Student: The target is a DUF3791 domain-containing protein from Segatella copri, possibly just one domain of it.

Its sequence is: MKQGNNRIQLPLEEIKLAFAASCVEGAARKLGVPYIEIYERMRKVDLINKFILPHYDTLHTESREYLIEDVIECLTNWEKKDR

Our 94-residue minibinder starts as: SEEEELAKEAEEMEEAVKERAEELAKISPEAAEKAAQLMAYYENERGYFEDKINNETDPEKRLQLYELYIFVLLQIDVKLDAYINKYEKEIAAQ

The predicted pose of the binder on its target:
Amino acid sequence: MKQGNNRIQLPLEEIKLAFAASCVEGAARKLGVPYIEIYERMRKVDLINKFILPHYDTLHTESREYLIEDVIECLTNWEKKDR
Amino acid sequence: SEEEELAKEAEEMEEAVKERAEELAKISPEAAEKAAQLMAYYENERGYFEDKINNETDPEKRLQLYELYIFVLLQIDVKLDAYINKYEKEIAAQ
């Protein structure tokens, strides 16, 4: 029953983090590559912290198919800029 | 084999988790406490999946266990990264 710092947000924070991990899985599955490969590509451009988590409110309402297409498109576009 | 490939992927994710936890622990005493909590959770999950995989005789189910384990490791590392960003932001705001 003890209330921690803004812990009312804890279930949503955990949901967003699980959502981000599911995006990694979905992208890996669609591209046919290992999870670690996609995850390392996303870390290199900081996709999770700068795209997926900030846009959770919009992204989580998309169909699974469109979501994964958006994630892959964003990853690919950000990798081109990071060259 | 596919199982060997998944096991290698899991090992790489385990190394990433350990490196991220070490990074988190350097930020502040509060961040170090959070890193220790997440590492304890990681070690518990590692032990659980090691036991389940070692006792599973169906090769297809073992692959599923590896994939689930890798997904758990991903969630842990995503949390580690989020806490790094949180505590770095808190230090910068001081």
């Amino acid at each position: 029953m003890k209330q921690g710092n803004n812990r009312i947000q804890l279930p949503l924070e955990e949901i967003k983090l699980a959502f981000a991990a599911s995006c990694v899985e979905g992208a890996a599955r669609k591209l046919g590559v290992p999870y670690i490969e996609i995850y390392e590509r996303m870390r290199k451009v900081d996709l999770i912290n700068k795209f997926i988590l900030p846009h959770y409110d919009t992204l989580h309402t998309e169909s699974r198919e469109y979501l994964i297409e958006d994630v892959i498109e964003c990853l690919t576009n950000w990798e081109k800029k990071d060259r | 084999s596919e199982e060997e490939e998944l096991a290698k992927e899991a090992e790489e994710m385990e190394e990433a988790v350990k490196e991220r936890a070490e990074e988190l622990a350097k930020i502040s005493p509060e961040a170090a406490e959070k890193a220790a909590q997440l590492m304890a959770y990681y070690e518990n999950e590692r032990g659980y999946f090691e036991d389940k995989i070692n006792n599973e005789t169906d090769p297809e189910k073992r692959l599923q266990l590896y994939e689930l384990y890798i997904f758990v490791l991903l969630q842990i590392d995503v949390k580690l990264d989020a806490y790094i960003n949180k505590y770095e932001k808190e230090i910068a705001a001081q």

Where does it sit?

Tutor: On a mostly helical surface that includes the target's A21, V24, Y35 and Y39, with charged E14, E25 and R43 nearby. The binder presents helices 1 and 3. All structures and binding changes here are computed, not measured.

Student: Is the binder's E5→R predicted to strengthen or weaken binding?

Tutor: Neither; predicted binding stays about the same. Neither side chain at this helix 1 position keeps contact with the target, so E5 stays.

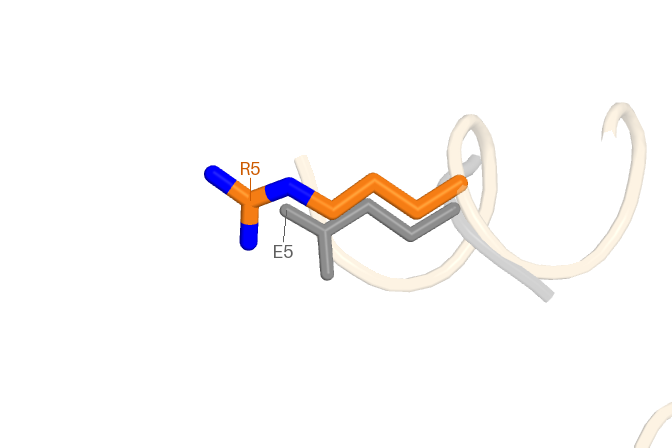
E5→R, with no target residue close enough to draw; close-ups show old side chains gray, new ones orange and target residues blue. Each close-up shows one of several predicted models, with close polar atoms joined by dashes; the description keeps to bonds found in a majority of the models.

Student: How does L74→E compare with the parent sequence, our best so far?

Tutor: Behind it in predicted binding, with no reliable placement. L74, on helix 3, rests against the target's A21, V24 and Y39, a nonpolar patch that probably suits a carboxylate poorly.

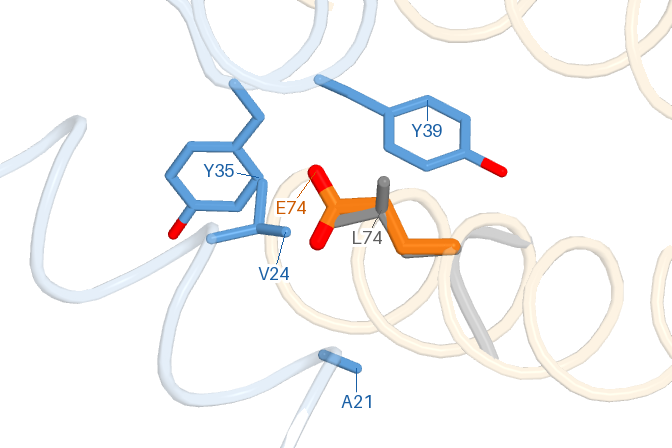
L74→E overlaid on the earlier pose, with target A21, V24, Y35 and Y39.

Student: Is predicted binding worse after D77→L?

Tutor: No, far better, and this becomes the parent sequence. On helix 3, aspartate hydrogen-bonded to the target's Y39; leucine simply lies against it, plausibly a better partner for an aromatic ring. The binder's D81 takes over hydrogen bonding, while its R20 and E23 gain salt bridges to target E40 and R43.

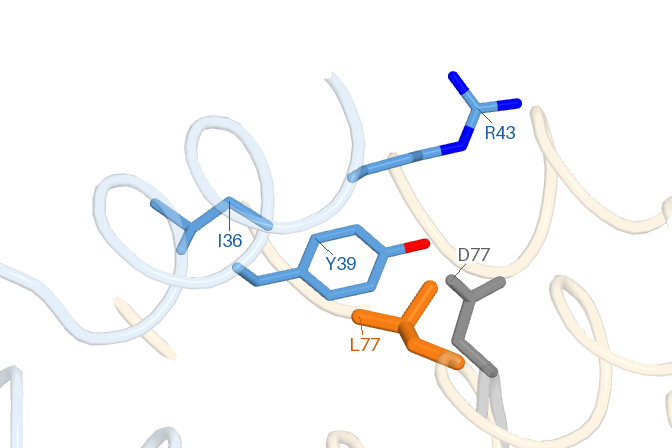
D77→L with target I36, Y39 and R43.

Student: Should L68→I + D81→R strengthen or weaken binding?

Tutor: It is predicted to weaken it greatly, leaving the pose uncertain. Binder L68 had no steady contact, whereas D81 paired with the target's R43 and Y39. Arginine facing arginine could repel, though neither edit is tested alone.

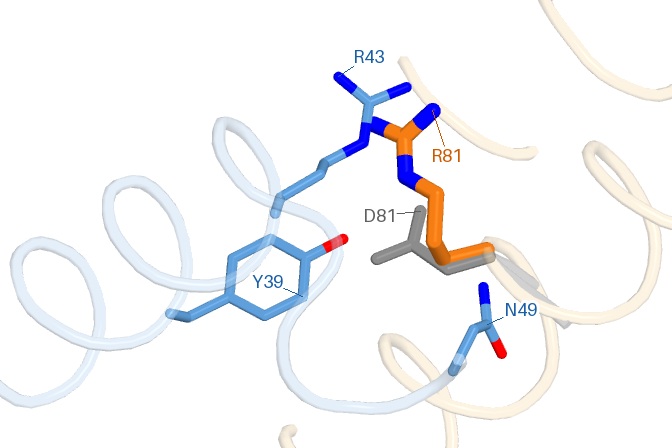
D81→R overlaid on the earlier pose, with target Y39, R43 and N49.

Student: How does E67→Q + L74→I stack up?

Tutor: Roughly level in predicted binding, so neither is kept. Binder position 67 makes no lasting contact either way. Isoleucine still covers the target's A21 and V24, trading Y39 for Y35, apparently an adequate hydrophobic substitute.

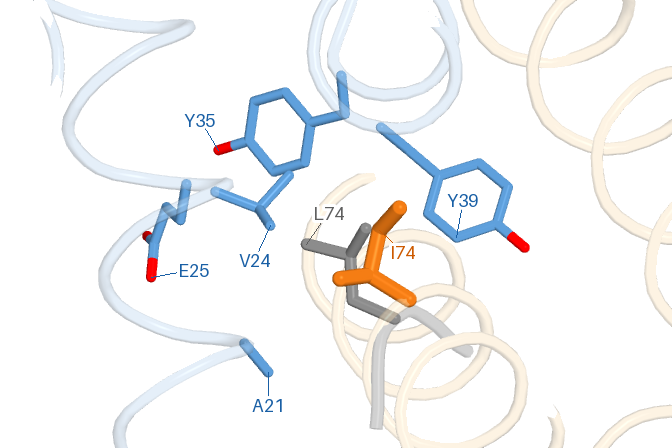
L74→I with target A21, V24, E25, Y35 and Y39.

Student: Does E23→W make a worse binder?

Tutor: No, it is predicted to bind about the same. Helix 1 loses its salt bridge to the target's R43 and tryptophan finds no partner, suggesting that bridge is dispensable. E23 remains.

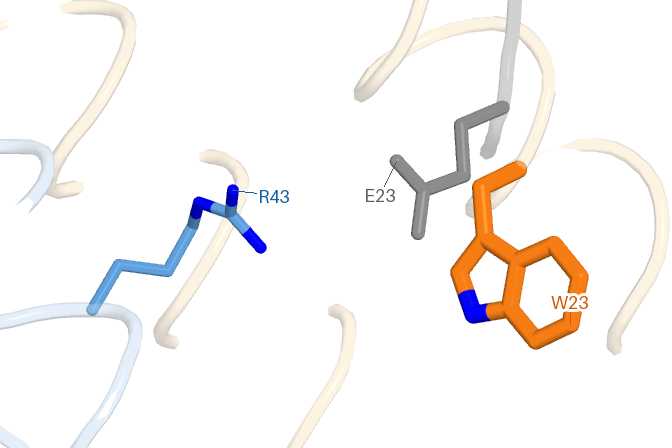
E23→W with target R43.

Student: Is Q64→E expected to strengthen or weaken binding?

Tutor: To strengthen it, and it is carried forward. Neither residue holds a contact with the target, and the bridge from binder R20 to target E40 disappears, so the contacts don't explain the gain.

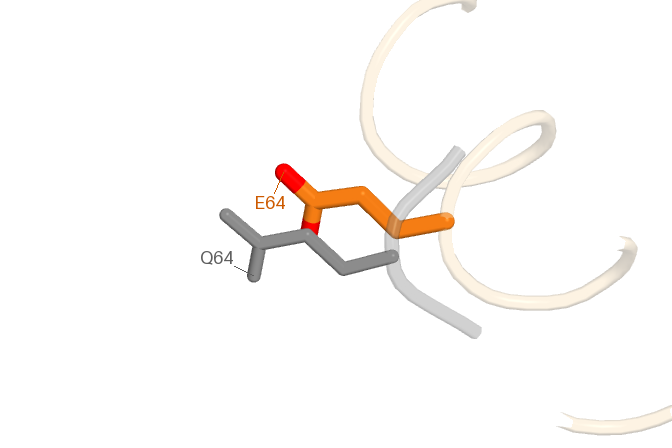
Q64→E, with no target residue near enough to draw.

Student: Where does E67→W + L77→V stand against the parent sequence?

Tutor: About level in the predictions, so it is set aside. Binder E67 only grazed the target's R29; tryptophan leans on Y35 instead. Valine, though smaller than leucine, still reaches target Y39.

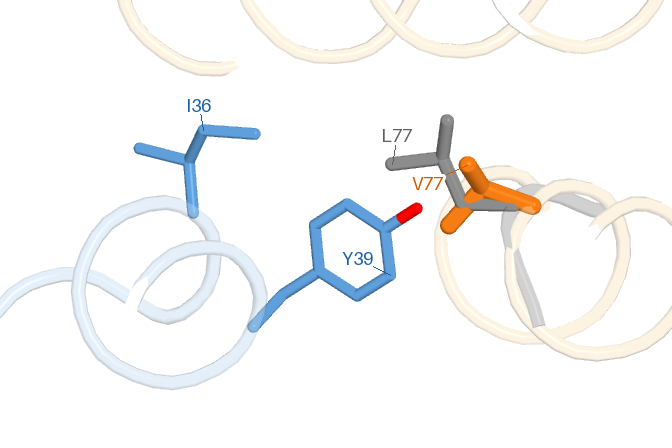
L77→V with target I36 and Y39.

Student: Is binding worse after L74→H?

Tutor: Yes, predicted binding is far worse, and no dependable pose emerges. A rigid, polar ring probably fits badly where leucine met the target's A21, V24 and Y39.

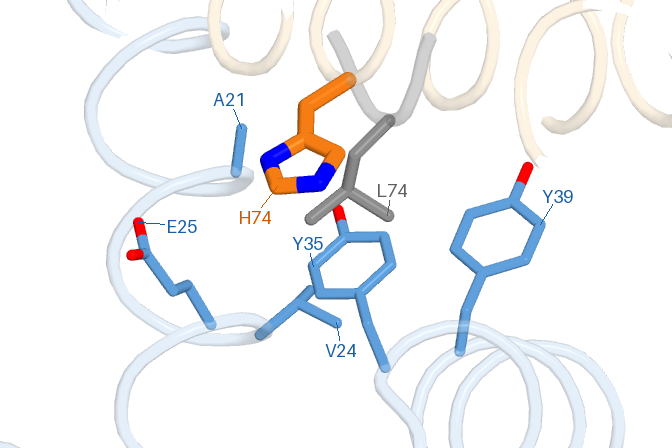
L74→H with target A21, V24, E25, Y35 and Y39.

Student: Would K79→R strengthen or weaken binding?

Tutor: It is predicted to strengthen it, and joins the parent sequence. Both helix 3 residues form a salt bridge with the target's E14 and lie along L17. Arginine's broader charged group may engage the carboxylate better.

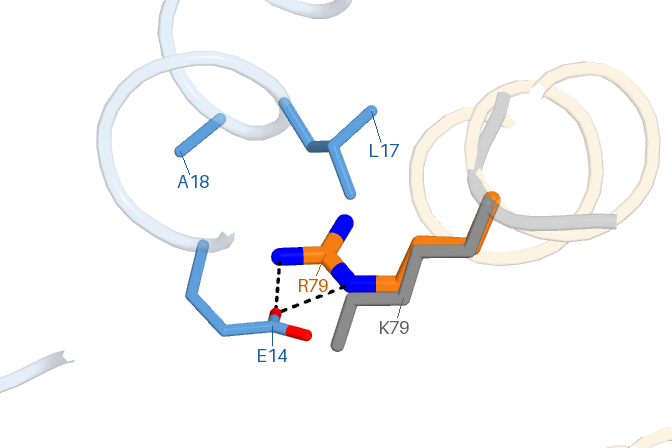
K79→R with target E14, L17 and A18.

Student: How does the I70→F + L74→K mutant compare?

Tutor: Roughly level in predicted binding, and it isn't adopted. Phenylalanine loses isoleucine's contact with the target's Y35. Lysine leaves the nonpolar patch for target Y35 and a salt bridge with E25, so its flexible chain seems to find an alternative fit.

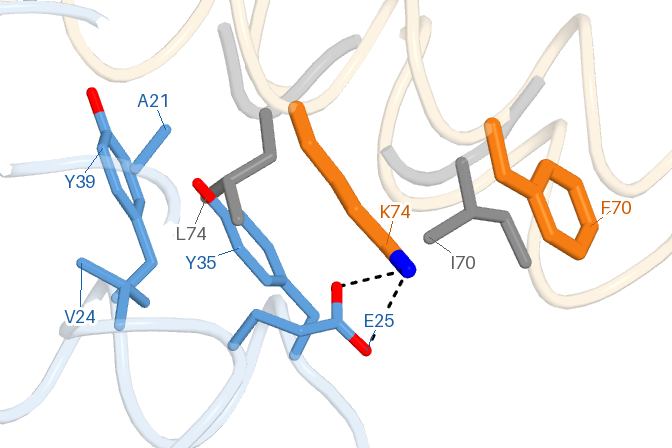
I70→F + L74→K with target A21, V24, E25, Y35 and Y39.

Student: Is the binder worse after I70→K + F71→W?

Tutor: No, it is predicted to bind better, and both edits are kept. Lysine preserves contact with the target's Y35, presumably through its hydrocarbon stem. Phenylalanine touched target A21, E25 and Y35; the larger tryptophan spans A21, S22 and E25. Binder L74 also shifts from Y39 toward E25 and Y35. Neither edit can take sole credit.

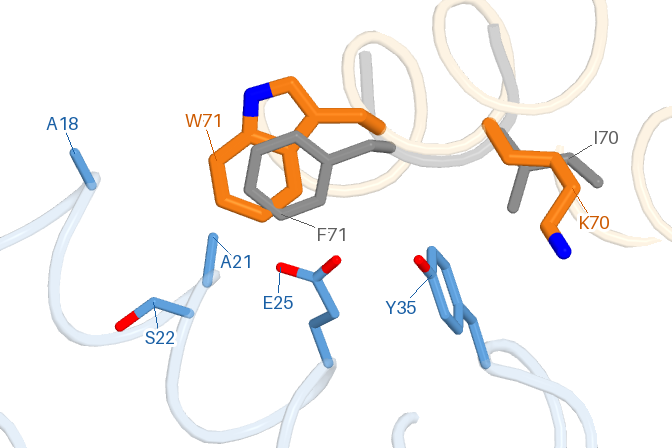
I70→K + F71→W with target A18, A21, S22, E25 and Y35.

Student: Does L74→W strengthen or weaken predicted binding?

Tutor: It weakens it sharply, with no trustworthy placement. Leucine nestles among the target's A21, V24, E25 and Y35, where a bulky double ring likely lacks room.

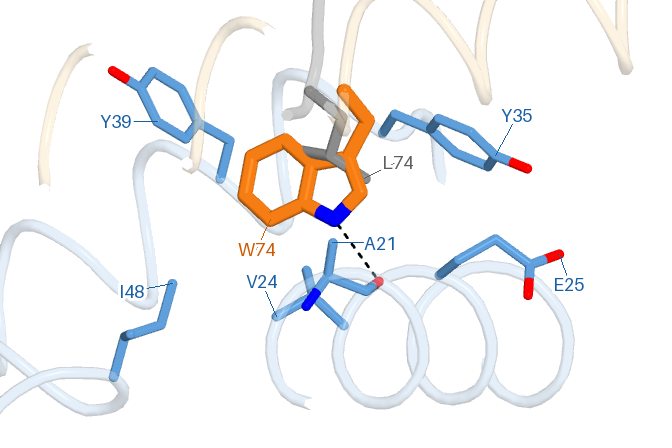
L74→W with target A21, V24, E25, Y35, Y39 and I48.

Student: How does W71→F + R79→Q measure up?

Tutor: Far behind in predicted binding. Phenylalanine touches the same target residues as tryptophan. Neutral glutamine keeps target L17 but loses the salt bridge to E14, the more visible loss, although both edits could matter.

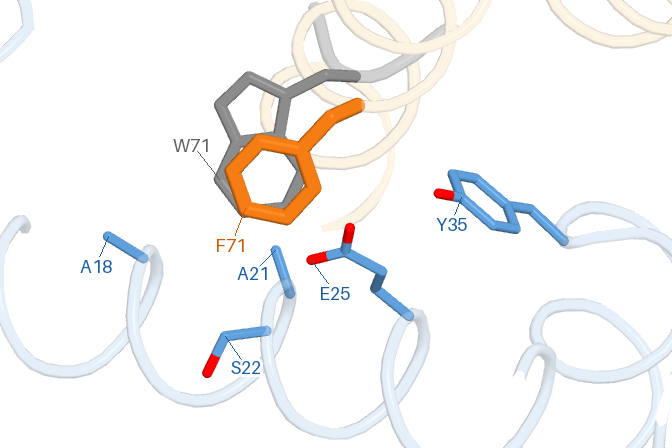
W71→F with target A18, A21, S22, E25 and Y35.

Student: Is binding worse with E23→D + R79→Q?

Tutor: Yes, far worse by prediction. The shorter aspartate loses the target's R43, and glutamine again loses E14. Since E23→W gave up R43 with little effect and both R79→Q mutants fall steeply, the E14 bridge is the likelier cause.

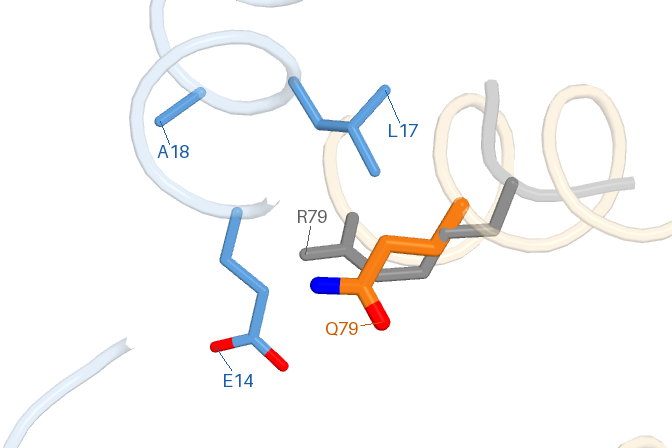
R79→Q with target E14, L17 and A18.

Student: Is K8→R predicted to strengthen or weaken binding?

Tutor: Neither; it stays about the same. This helix 1 position has no steady target partner with either positive residue, and K8 is retained.

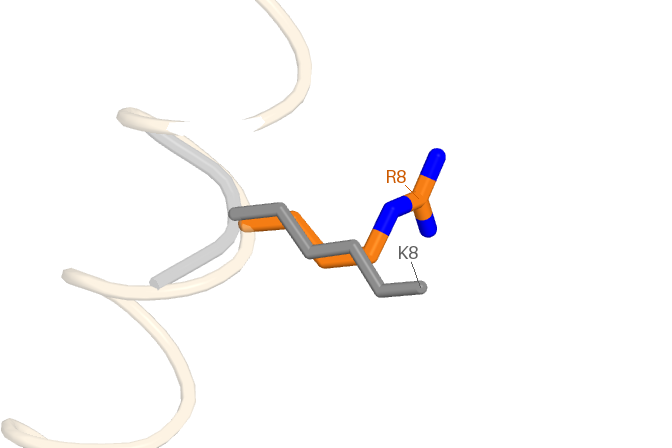
K8→R, with no target residue close enough to show.

Student: How does R20→L + A82→V compare with the parent sequence?

Tutor: Ahead of it in predicted binding, so both are adopted. On helix 1, R20 sat beside the target's like-charged R43; leucine removes that pairing and rests on Y39 and R43. On helix 3, alanine only brushed the target, while valine settles against its L17 and L53. Less repulsion, fuller packing or both could be responsible.

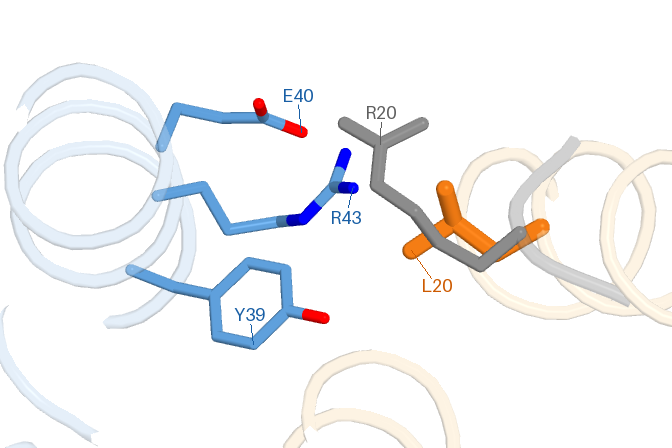
R20→L with target Y39, E40 and R43.

Student: Which design is best overall?

Tutor: The one carrying R20→L + Q64→E + I70→K + F71→W + D77→L + K79→R + A82→V. It is predicted to bind far better than the start, with a confidently modelled interface.

Its sequence is: SEEEELAKEAEEMEEAVKELAEELAKISPEAAEKAAQLMAYYENERGYFEDKINNETDPEKRLELYELYKWVLLQILVRLDVYINKYEKEIAAQ

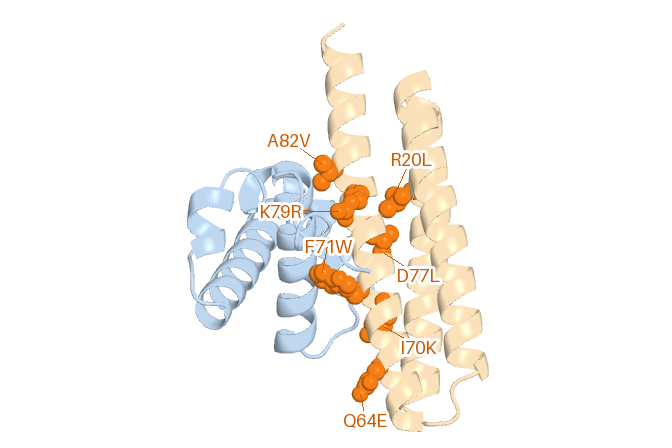
The final complex, with the target pale blue, the binder pale orange and side chains that differ from the start as orange spheres.

Student: What does this target want from a binder?

Tutor: The predictions favor a largely hydrophobic helix 3 face flanked by matched charges. Binder position 74 suits leucine or isoleucine over the target's A21 and V24, and position 77 a nonpolar side chain against target Y39. They favor arginine at 79 facing target E14, and probably aspartate at 81 facing target R43.

With support from paired edits only, they also favor lysine at 70 beside target Y35, tryptophan at 71 over A21, S22 and E25, leucine at 20 by Y39, and valine at 82 against L17 and L53. Glutamate at 64 is favored without an evident contact.

They argue against glutamate, histidine or tryptophan at 74, though lysine is tolerated alongside I70→F. Losing the positive charge at 79, or placing one opposite the target's R43, also looks best avoided.